A binder for the eukaryotic RPB6 homolog has to satisfy two kinds of chemistry within one site. The target's helices present leucine, methionine and alanine, which are readily buried, close to lysine, arginine and acidic loops, which give up their water only at a cost. The binder considered here is a three-helix miniprotein of 72 residues.

The target sequence is: MADDEDYDAGDMDDGDYNDDDDQMEEEPEVENHDDDQPIQLIEPSQMQPSTDRVTTPFMTKYERARVLGTRALQIAMGAPVMVELEGESDPLEIARKELKEQKIPIIIRRYLPDGSFEDWGIEELHVTDW

The starting binder is: SESERRYRELERDPEILRLHREFQAAFAQIKADAAAAGPSPGVERETFRRLLEAIRRFLRRLRVLVRRKRAQ

Here is the predicted structure of the unmutated complex.
Amino acid sequence: MADDEDYDAGDMDDGDYNDDDDQMEEEPEVENHDDDQPIQLIEPSQMQPSTDRVTTPFMTKYERARVLGTRALQIAMGAPVMVELEGESDPLEIARKELKEQKIPIIIRRYLPDGSFEDWGIEELHVTDW
Amino acid sequence: SESERRYRELERDPEILRLHREFQAAFAQIKADAAAAGPSPGVERETFRRLLEAIRRFLRRLRVLVRRKRAQ
Repeated sequence: MADDEDYDAGDMDDGDYNDDDDQMEEEPEVENHDDDQPIQLIEPSQMQPSTDRVTTPFMTKYERARVLGTRALQIAMGAPVMVELEGESDPLEIARKELKEQKIPIIIRRYLPDGSFEDWGIEELHVTDW
Repeated sequence: SESERRYRELERDPEILRLHREFQAAFAQIKADAAAAGPSPGVERETFRRLLEAIRRFLRRLRVLVRRKRAQ
């Protein structure tokens, strides 16, 4: 962290964002209970089939960010890439391409309030925020 | 595969595990800040941008760390 000033480097596009952490109430629509109901990212070999799913078939923005971040980290560590690259070398851009093609080898485990869970493959979720 | 074996070795590395935990903690904090700010399209957009910034920051740190471990 000390030698890591990339937080300031190159993606402070919104310059005046720094003043937004004052407080306020929760935002249930965006979260769809994500904060109160943790998700876990697991490998495909750990997936358990779900037949009576009750959660949204849409990938939430939080899930998208978690998946992209985790996948980009995997790619940066040398994980095999699941798409053809056309000059992309940035792990985050590669992860975005994988998401767009629904080829990310990560399963989302959504925990429900009763302690049960649903396992969703990326190809089973609708992603509207490309 | 050799690439997958190298990935799994790094995945168990204590420094990589700590970096991953810091990454997850940063995500949780950004989400908590968004919840405190309240629902709005502006907050949602800002939150996603902050999540992307966090991803890039941790990728830079990860790249440095992986290079040190691969430098043998």

At the outset, the binder's Y7, L10 and I16 gather around target M77, while its F23, L59 and L62 cover target L73. Further along, binder F27 and K31 lie against target Y62, and binder E44 pairs with target K61. Each mutant is built on, and compared with, the best design so far, called the template. Residues belong to the binder unless marked as the target's. All structures, and all verdicts on whether a swap helps, harms or changes nothing, are computed rather than measured.

Given R57K and F58A, both in helix 3, the model expects greatly improved binding. Position 57 makes no lasting contact with either side chain. F58 only grazes target L73, whereas A58 rests against it, and the binder shifts so that L62 reaches target A76, Y7 reaches target G78, and K31 hydrogen-bonds to the backbone of target D35. F48 loses its hold on target R64. Removing the ring plausibly lets the helix settle closer, although the two swaps are not tested apart. This mutant becomes the template.

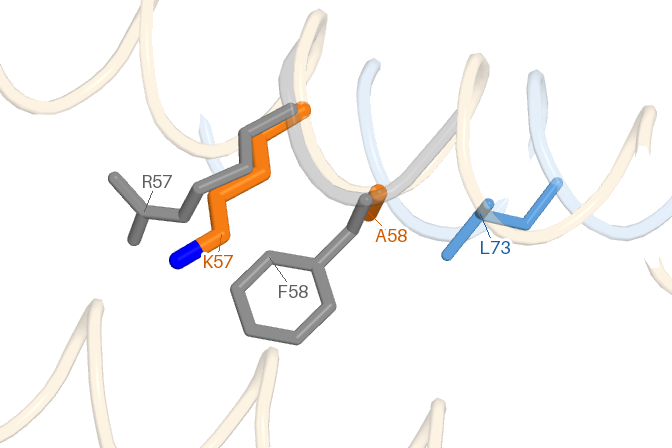
F58A and R57K near target L73, with the old binder laid onto the new pose, old side chains in gray, new ones in orange and the target residue in blue. These views use one predicted model apiece and draw its polar contacts as dashes; the discussion ignores those that don't recur across predictions.

For E11V, in helix 1, the prediction is essentially unchanged binding. The glutamate lies near the like charge of target E43, and valine removes that pairing while just brushing target M77. Any repulsion between the acids seems to cost little, and the template keeps E11.

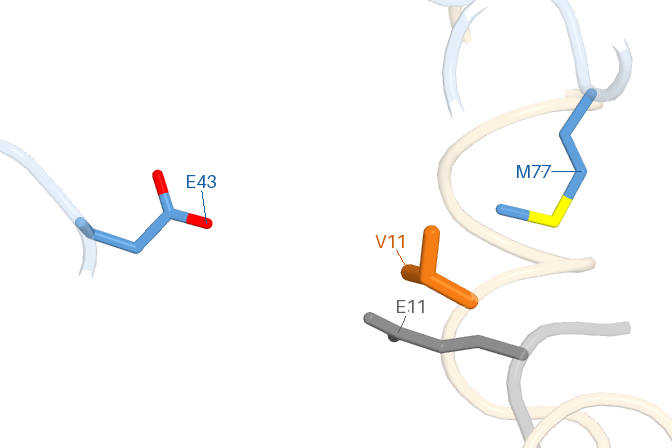
E11V with target E43 and M77.

Predicted affinity for the K31E mutant stays about the same. This helix 2 residue still leans on target Y62, but trades its hydrogen bond to the backbone of target D35 for a salt bridge with target R66. In the shifted pose, Q24 hydrogen-bonds to target R66 and T70, and F48 meets target Y62. The two arrangements appear to be of similar worth, and the swap is not kept.

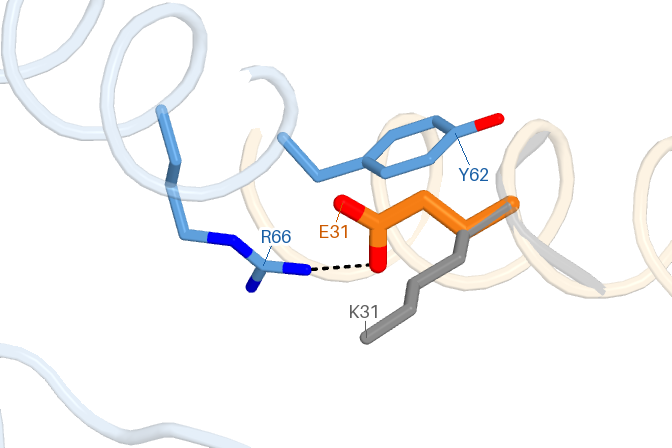
K31E with target Y62 and R66, the old binder superposed on the new pose.

For the mutant combining L10V and F48I, computed affinity falls. Valine maintains the contact of helix 1 with target M77. In helix 3, isoleucine replaces a disengaged phenylalanine and, as the pose moves, joins L51 and L52 against target W130. These added contacts do not explain the decline, which cannot be assigned to either swap. The template stands.

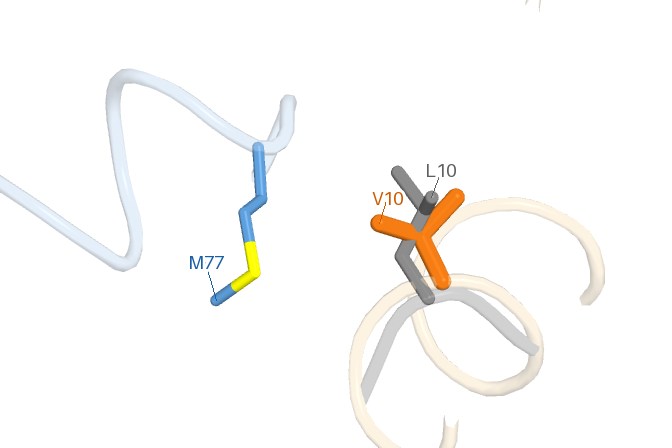
L10V beside target M77, the old binder superposed on the new pose.

Binding under Q24W, L52Q and L62Y is predicted to be severely impaired, and the mutant cannot be placed reliably on the target. In the template, Q24 only skims target R66, and L52 skims target L92 and R96, but L62 nestles among target L73, A76 and M77. A larger ring tipped with a hydroxyl may fit that nonpolar patch poorly, though the other swaps could share the blame. None is retained.

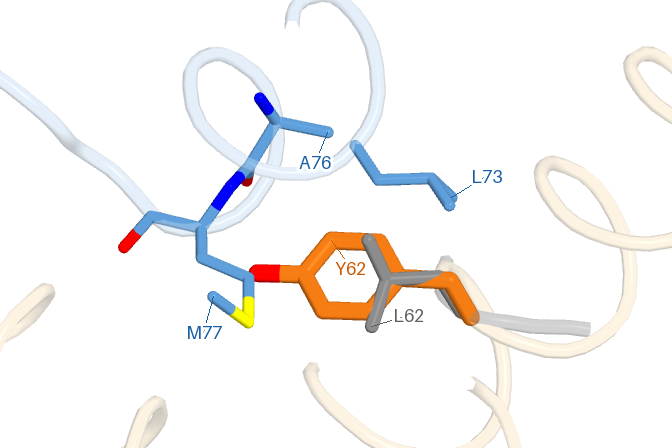
L62Y with target L73, A76 and M77, the mutant laid onto the template's pose.

When L19W is applied, the modelled association weakens sharply. L19, in helix 2, lies against target L73, while the tryptophan mutant has no dependable bound structure. Because this swap comes alone, the loss traces to one position, where an indole is probably too bulky for the space that leucine fills. L19 stays.

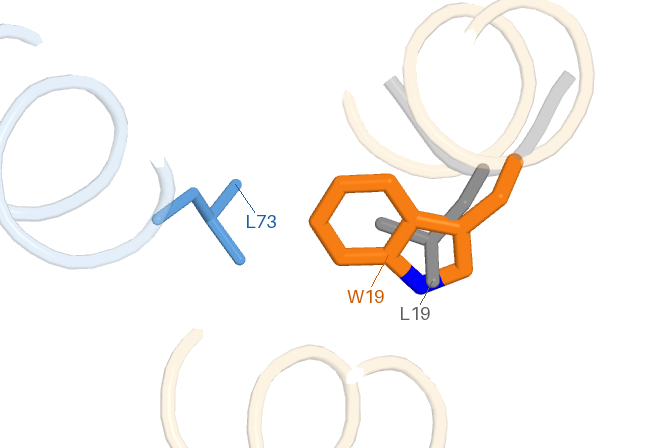
L19W beside target L73, the mutant laid onto the template's pose.

Given S3M, Q24M and L51K, the model expects greatly diminished binding and finds no convincing pose. S3 and Q24 make only glancing contact with target G78 and R66, respectively, whereas L51 presses on target Y62. Putting a charge into that helix 3 contact is the likeliest fault, since lysine is costly to strip of water, but the swap is not isolated. The mutant is set aside.

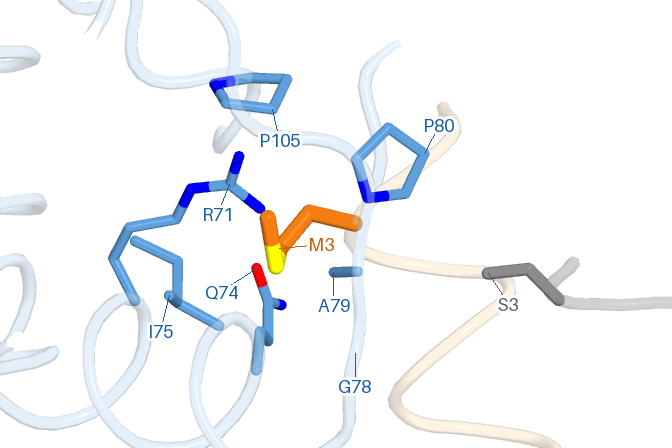
S3M near target Q74, G78, A79 and P80, the mutant laid onto the template's pose.

For E22M, A58W and L62Y together, the prediction is much weaker binding. M22 brushes target Q23, where the glutamate had no steady partner. W58 merely grazes target L73, and the binder's new Y62 keeps target L73 but loses target A76 and M77. The pose shifts, and K31 gives up its bond to the backbone of target D35. Two large rings a turn apart may prop helix 3 away from the surface, and the template is left as it is.

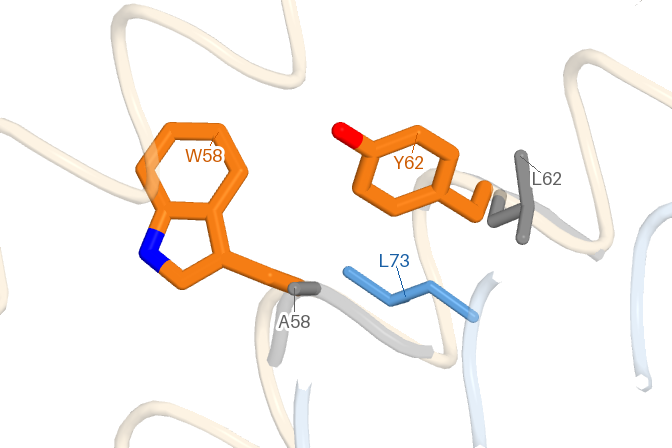
L62Y and A58W around target L73, the old binder superposed on the new pose.

Predicted affinity for the E44L mutant holds roughly steady. Helix 3 loses its salt bridge to target K61, and in an altered pose the leucine makes only faint contact with target E25. This ion pair seems to contribute little, as is common when water competes for both charges. The swap is not carried forward.

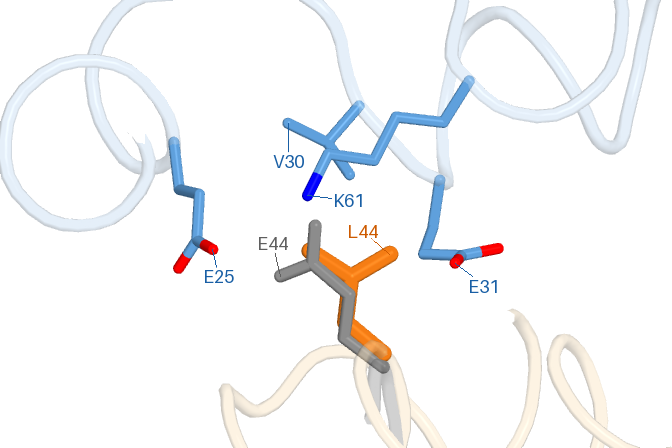
E44L with target E25, V30, E31 and K61, the old binder superposed on the new pose.

With H20F and K31Q in helix 2, computed affinity stays about level with the template's. H20 touches target M77, and phenylalanine extends this to target L73 and Q74. Q31 retains target Y62 but loses the backbone bond to target D35. As the binder moves, Q24 hydrogen-bonds to target R66 and F48 finds target Y62. Gains and losses may cancel, or all may be small, and neither swap is adopted.

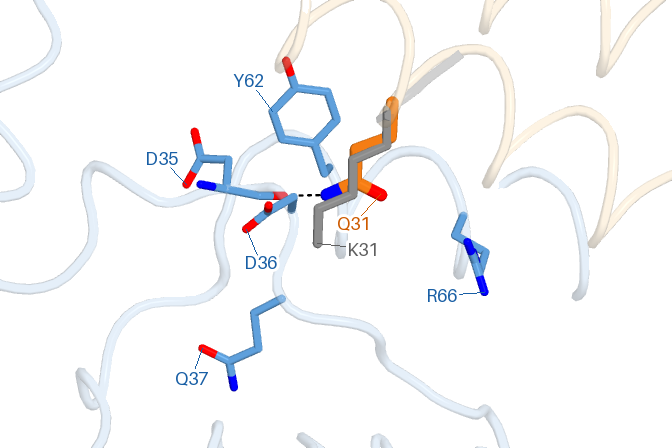
K31Q with target D35, D36, Q37, Y62 and R66, the old binder superposed on the new pose.

Binding under L10I, A32L and A58F is expected to be badly impaired, with no trustworthy pose. In the template, L10 contacts target M77, A32 has no steady partner, and A58 sits on target L73. The return of a ring at 58 fits the idea that bulk there obstructs the interface, though the other swaps may contribute. All three are dropped.

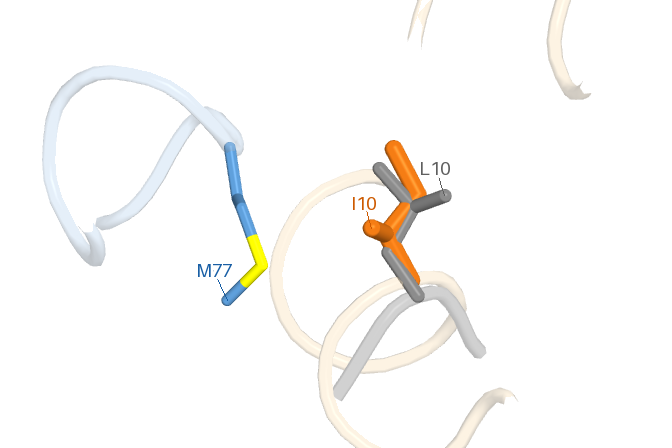
L10I beside target M77, the mutant laid onto the template's pose.

When I16L and A36L are applied to helix 2, predicted binding weakens greatly and the bound arrangement becomes uncertain. I16 lies on target M77 in the template, while A36 makes no lasting contact. The branching at 16 could matter, as could added bulk at 36, but the contacts give no clear reason for so large a loss. The template is unchanged.

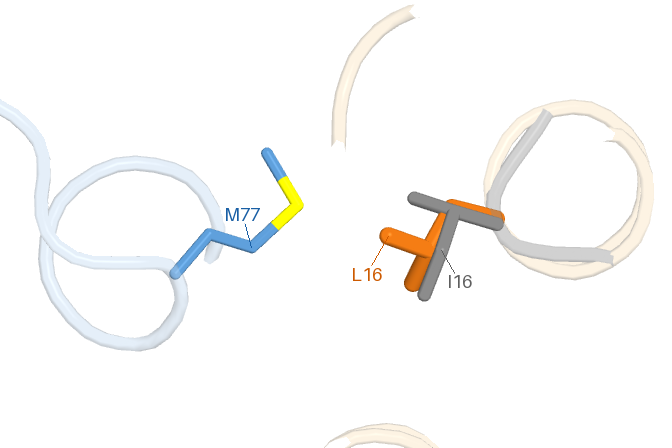
I16L beside target M77, the mutant laid onto the template's pose.

Given F48D, the model expects improved binding. The phenylalanine in helix 3 has no steady partner, whereas aspartate forms a salt bridge with target K61 and both touches and hydrogen-bonds to target W130. In helix 1, S3 gains a bond to the backbone of target G78, and R8 pairs with target E43. A short polar group apparently suits the neighborhood of the lysine better than an idle hydrophobic ring. This mutant becomes the template.

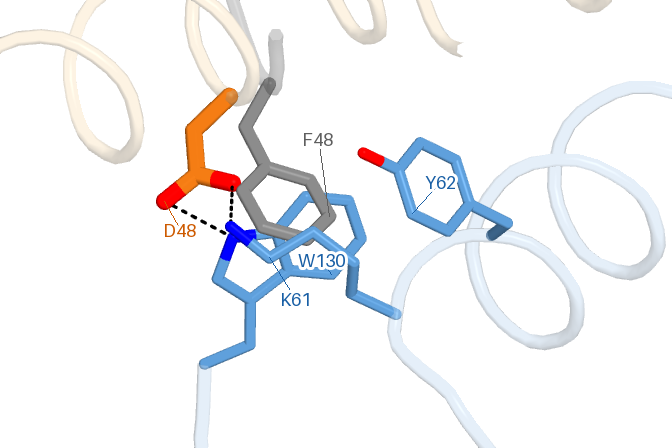
F48D with target K61, Y62 and W130.

For L10S, Q24A and F27V, the prediction is stronger binding. Each smaller residue remains engaged: S10 with target M77, A24 with target R66, and V27 with target R66 and Y62, the latter replacing target A65. Both R6 and the main chain of Y7 now hydrogen-bond to the backbone of target M77, against which R6 also rests. The recent S3 and R8 interactions lapse, as does the contact of I16 with target M77. Less bulk may let the helices seat more snugly, but the credit belongs to the set, which passes into the template.

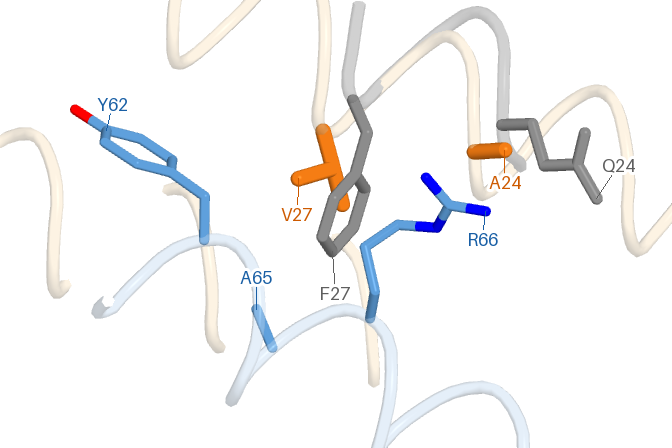
F27V and Q24A with target Y62, A65 and R66.

Predicted affinity for the mutant carrying Y7F and A24D remains much the same. Like tyrosine, F7 covers target Q74, M77, G78 and A79, although the main-chain bond to target M77 disappears. D24 adds a salt bridge with target R66. Either the hydroxyl and the new ion pair matter little or the changes offset each other. The template keeps Y7 and A24.

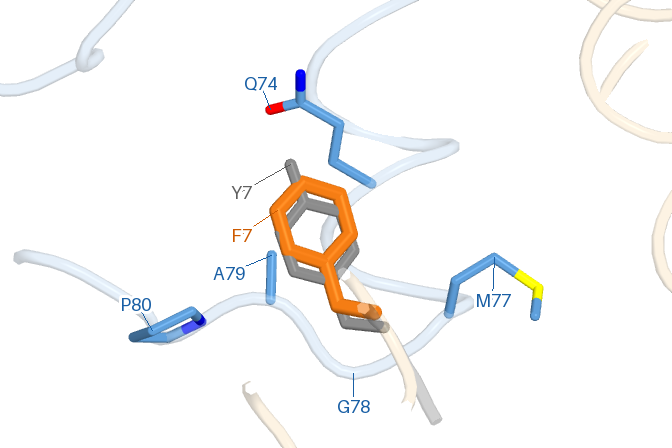
Y7F with target Q74, M77, G78, A79 and P80.

With H20W, P39N and L52M, computed affinity drops below the template's. Position 20 moves from target L73 to target M77, M52 leaves the fringe of target L92 and R96 for target W130, and loop position 39 stays unengaged. Y7 gains a hydrogen bond to target Q74 and I16 regains target M77, but R6 lets go of that methionine and Y7 loses its main-chain bond to it. The indole may be displacing helix 1, though its effect is not separated from the others. The swaps are discarded.

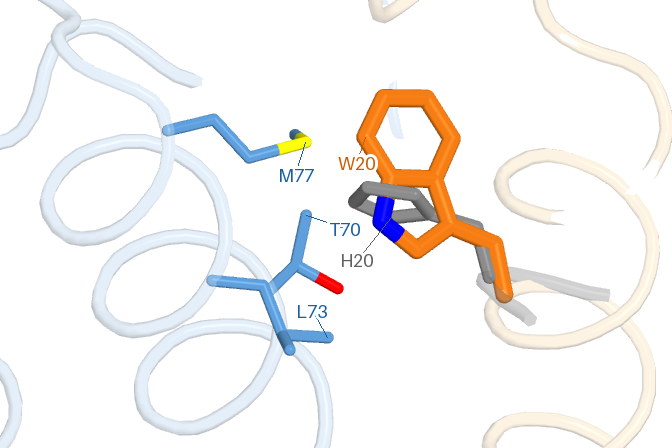
H20W with target T70, L73 and M77.

Binding under D48S is predicted to be preserved. Serine replaces the salt bridge to target K61 with a hydrogen bond, and E44 takes up the ion pairing. A formal charge at 48 therefore seems dispensable when a small polar group remains and another acid is nearby. The template retains D48.

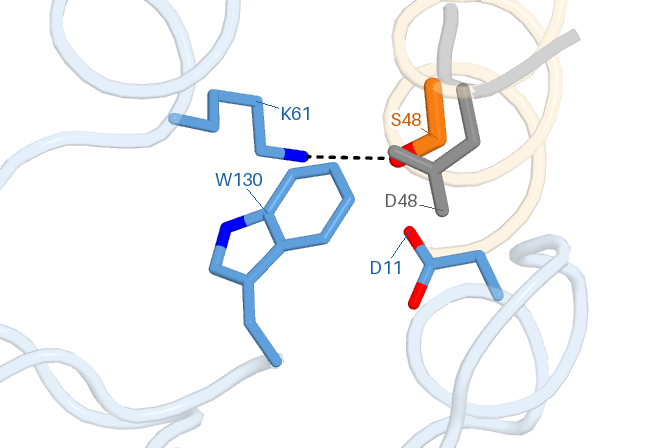
D48S with target D11, K61 and W130.

When P39H and R56M are applied, modelled binding persists about unchanged, despite a shift in pose. Loop position 39 still has no steady partner, and methionine at 56 skims target L92 just as arginine does. Both positions appear peripheral, and neither swap is kept.

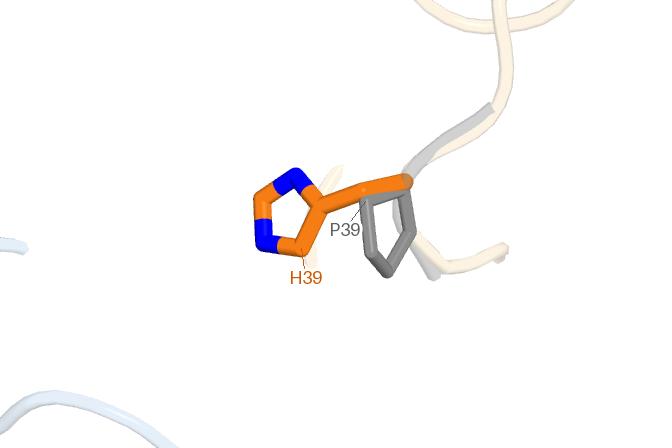
P39H with no target residue close enough to draw, the old binder superposed on the new pose.

The best design overall carries L10S, Q24A, F27V, F48D, R57K and F58A. It is predicted to bind far better than the start, through a confidently modelled interface.

Its sequence is: SESERRYRESERDPEILRLHREFAAAVAQIKADAAAAGPSPGVERETDRRLLEAIRKALRRLRVLVRRKRAQ

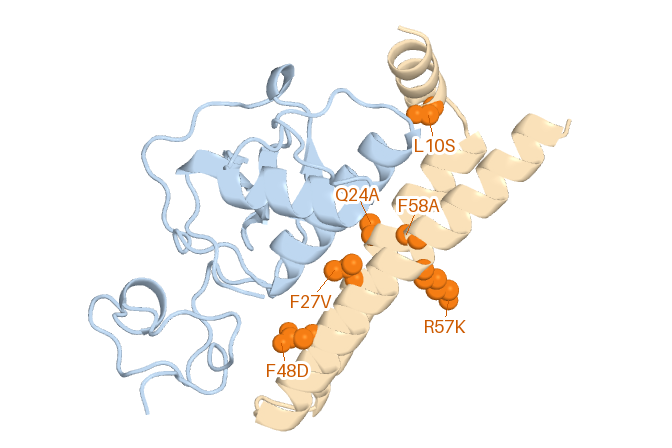
The whole final complex, with the target in pale blue, the binder in pale orange and side chains that differ from the start as orange spheres.

The predictions favor a closely fitted nonpolar center over target L73 and M77, built from binder L19, L59, L62 and V66 with a small alanine at 58. F23 and I55 extend this surface over target G69, and L51 supplies an aliphatic contact with target Y62 and A65. On helix 1, the favored arrangement has an aromatic ring at 7 and hydrogen bonds to the backbone of target M77. Smaller residues at 10, 24 and 27 are favored as a group, and position 48 is best served by a short polar side chain, aspartate or serine, facing target K61.

Charge changes at 11, 31, 44 and 56 leave predicted binding about where it was. The clearest thing to avoid is tryptophan at 19. Large rings at 58 or 62, lysine at 51 and the pairing of I16L with A36L also accompany large predicted losses, although that evidence comes from combined swaps. In these models, the target rewards side chains that fit the available space more than it rewards added hydrophobic bulk.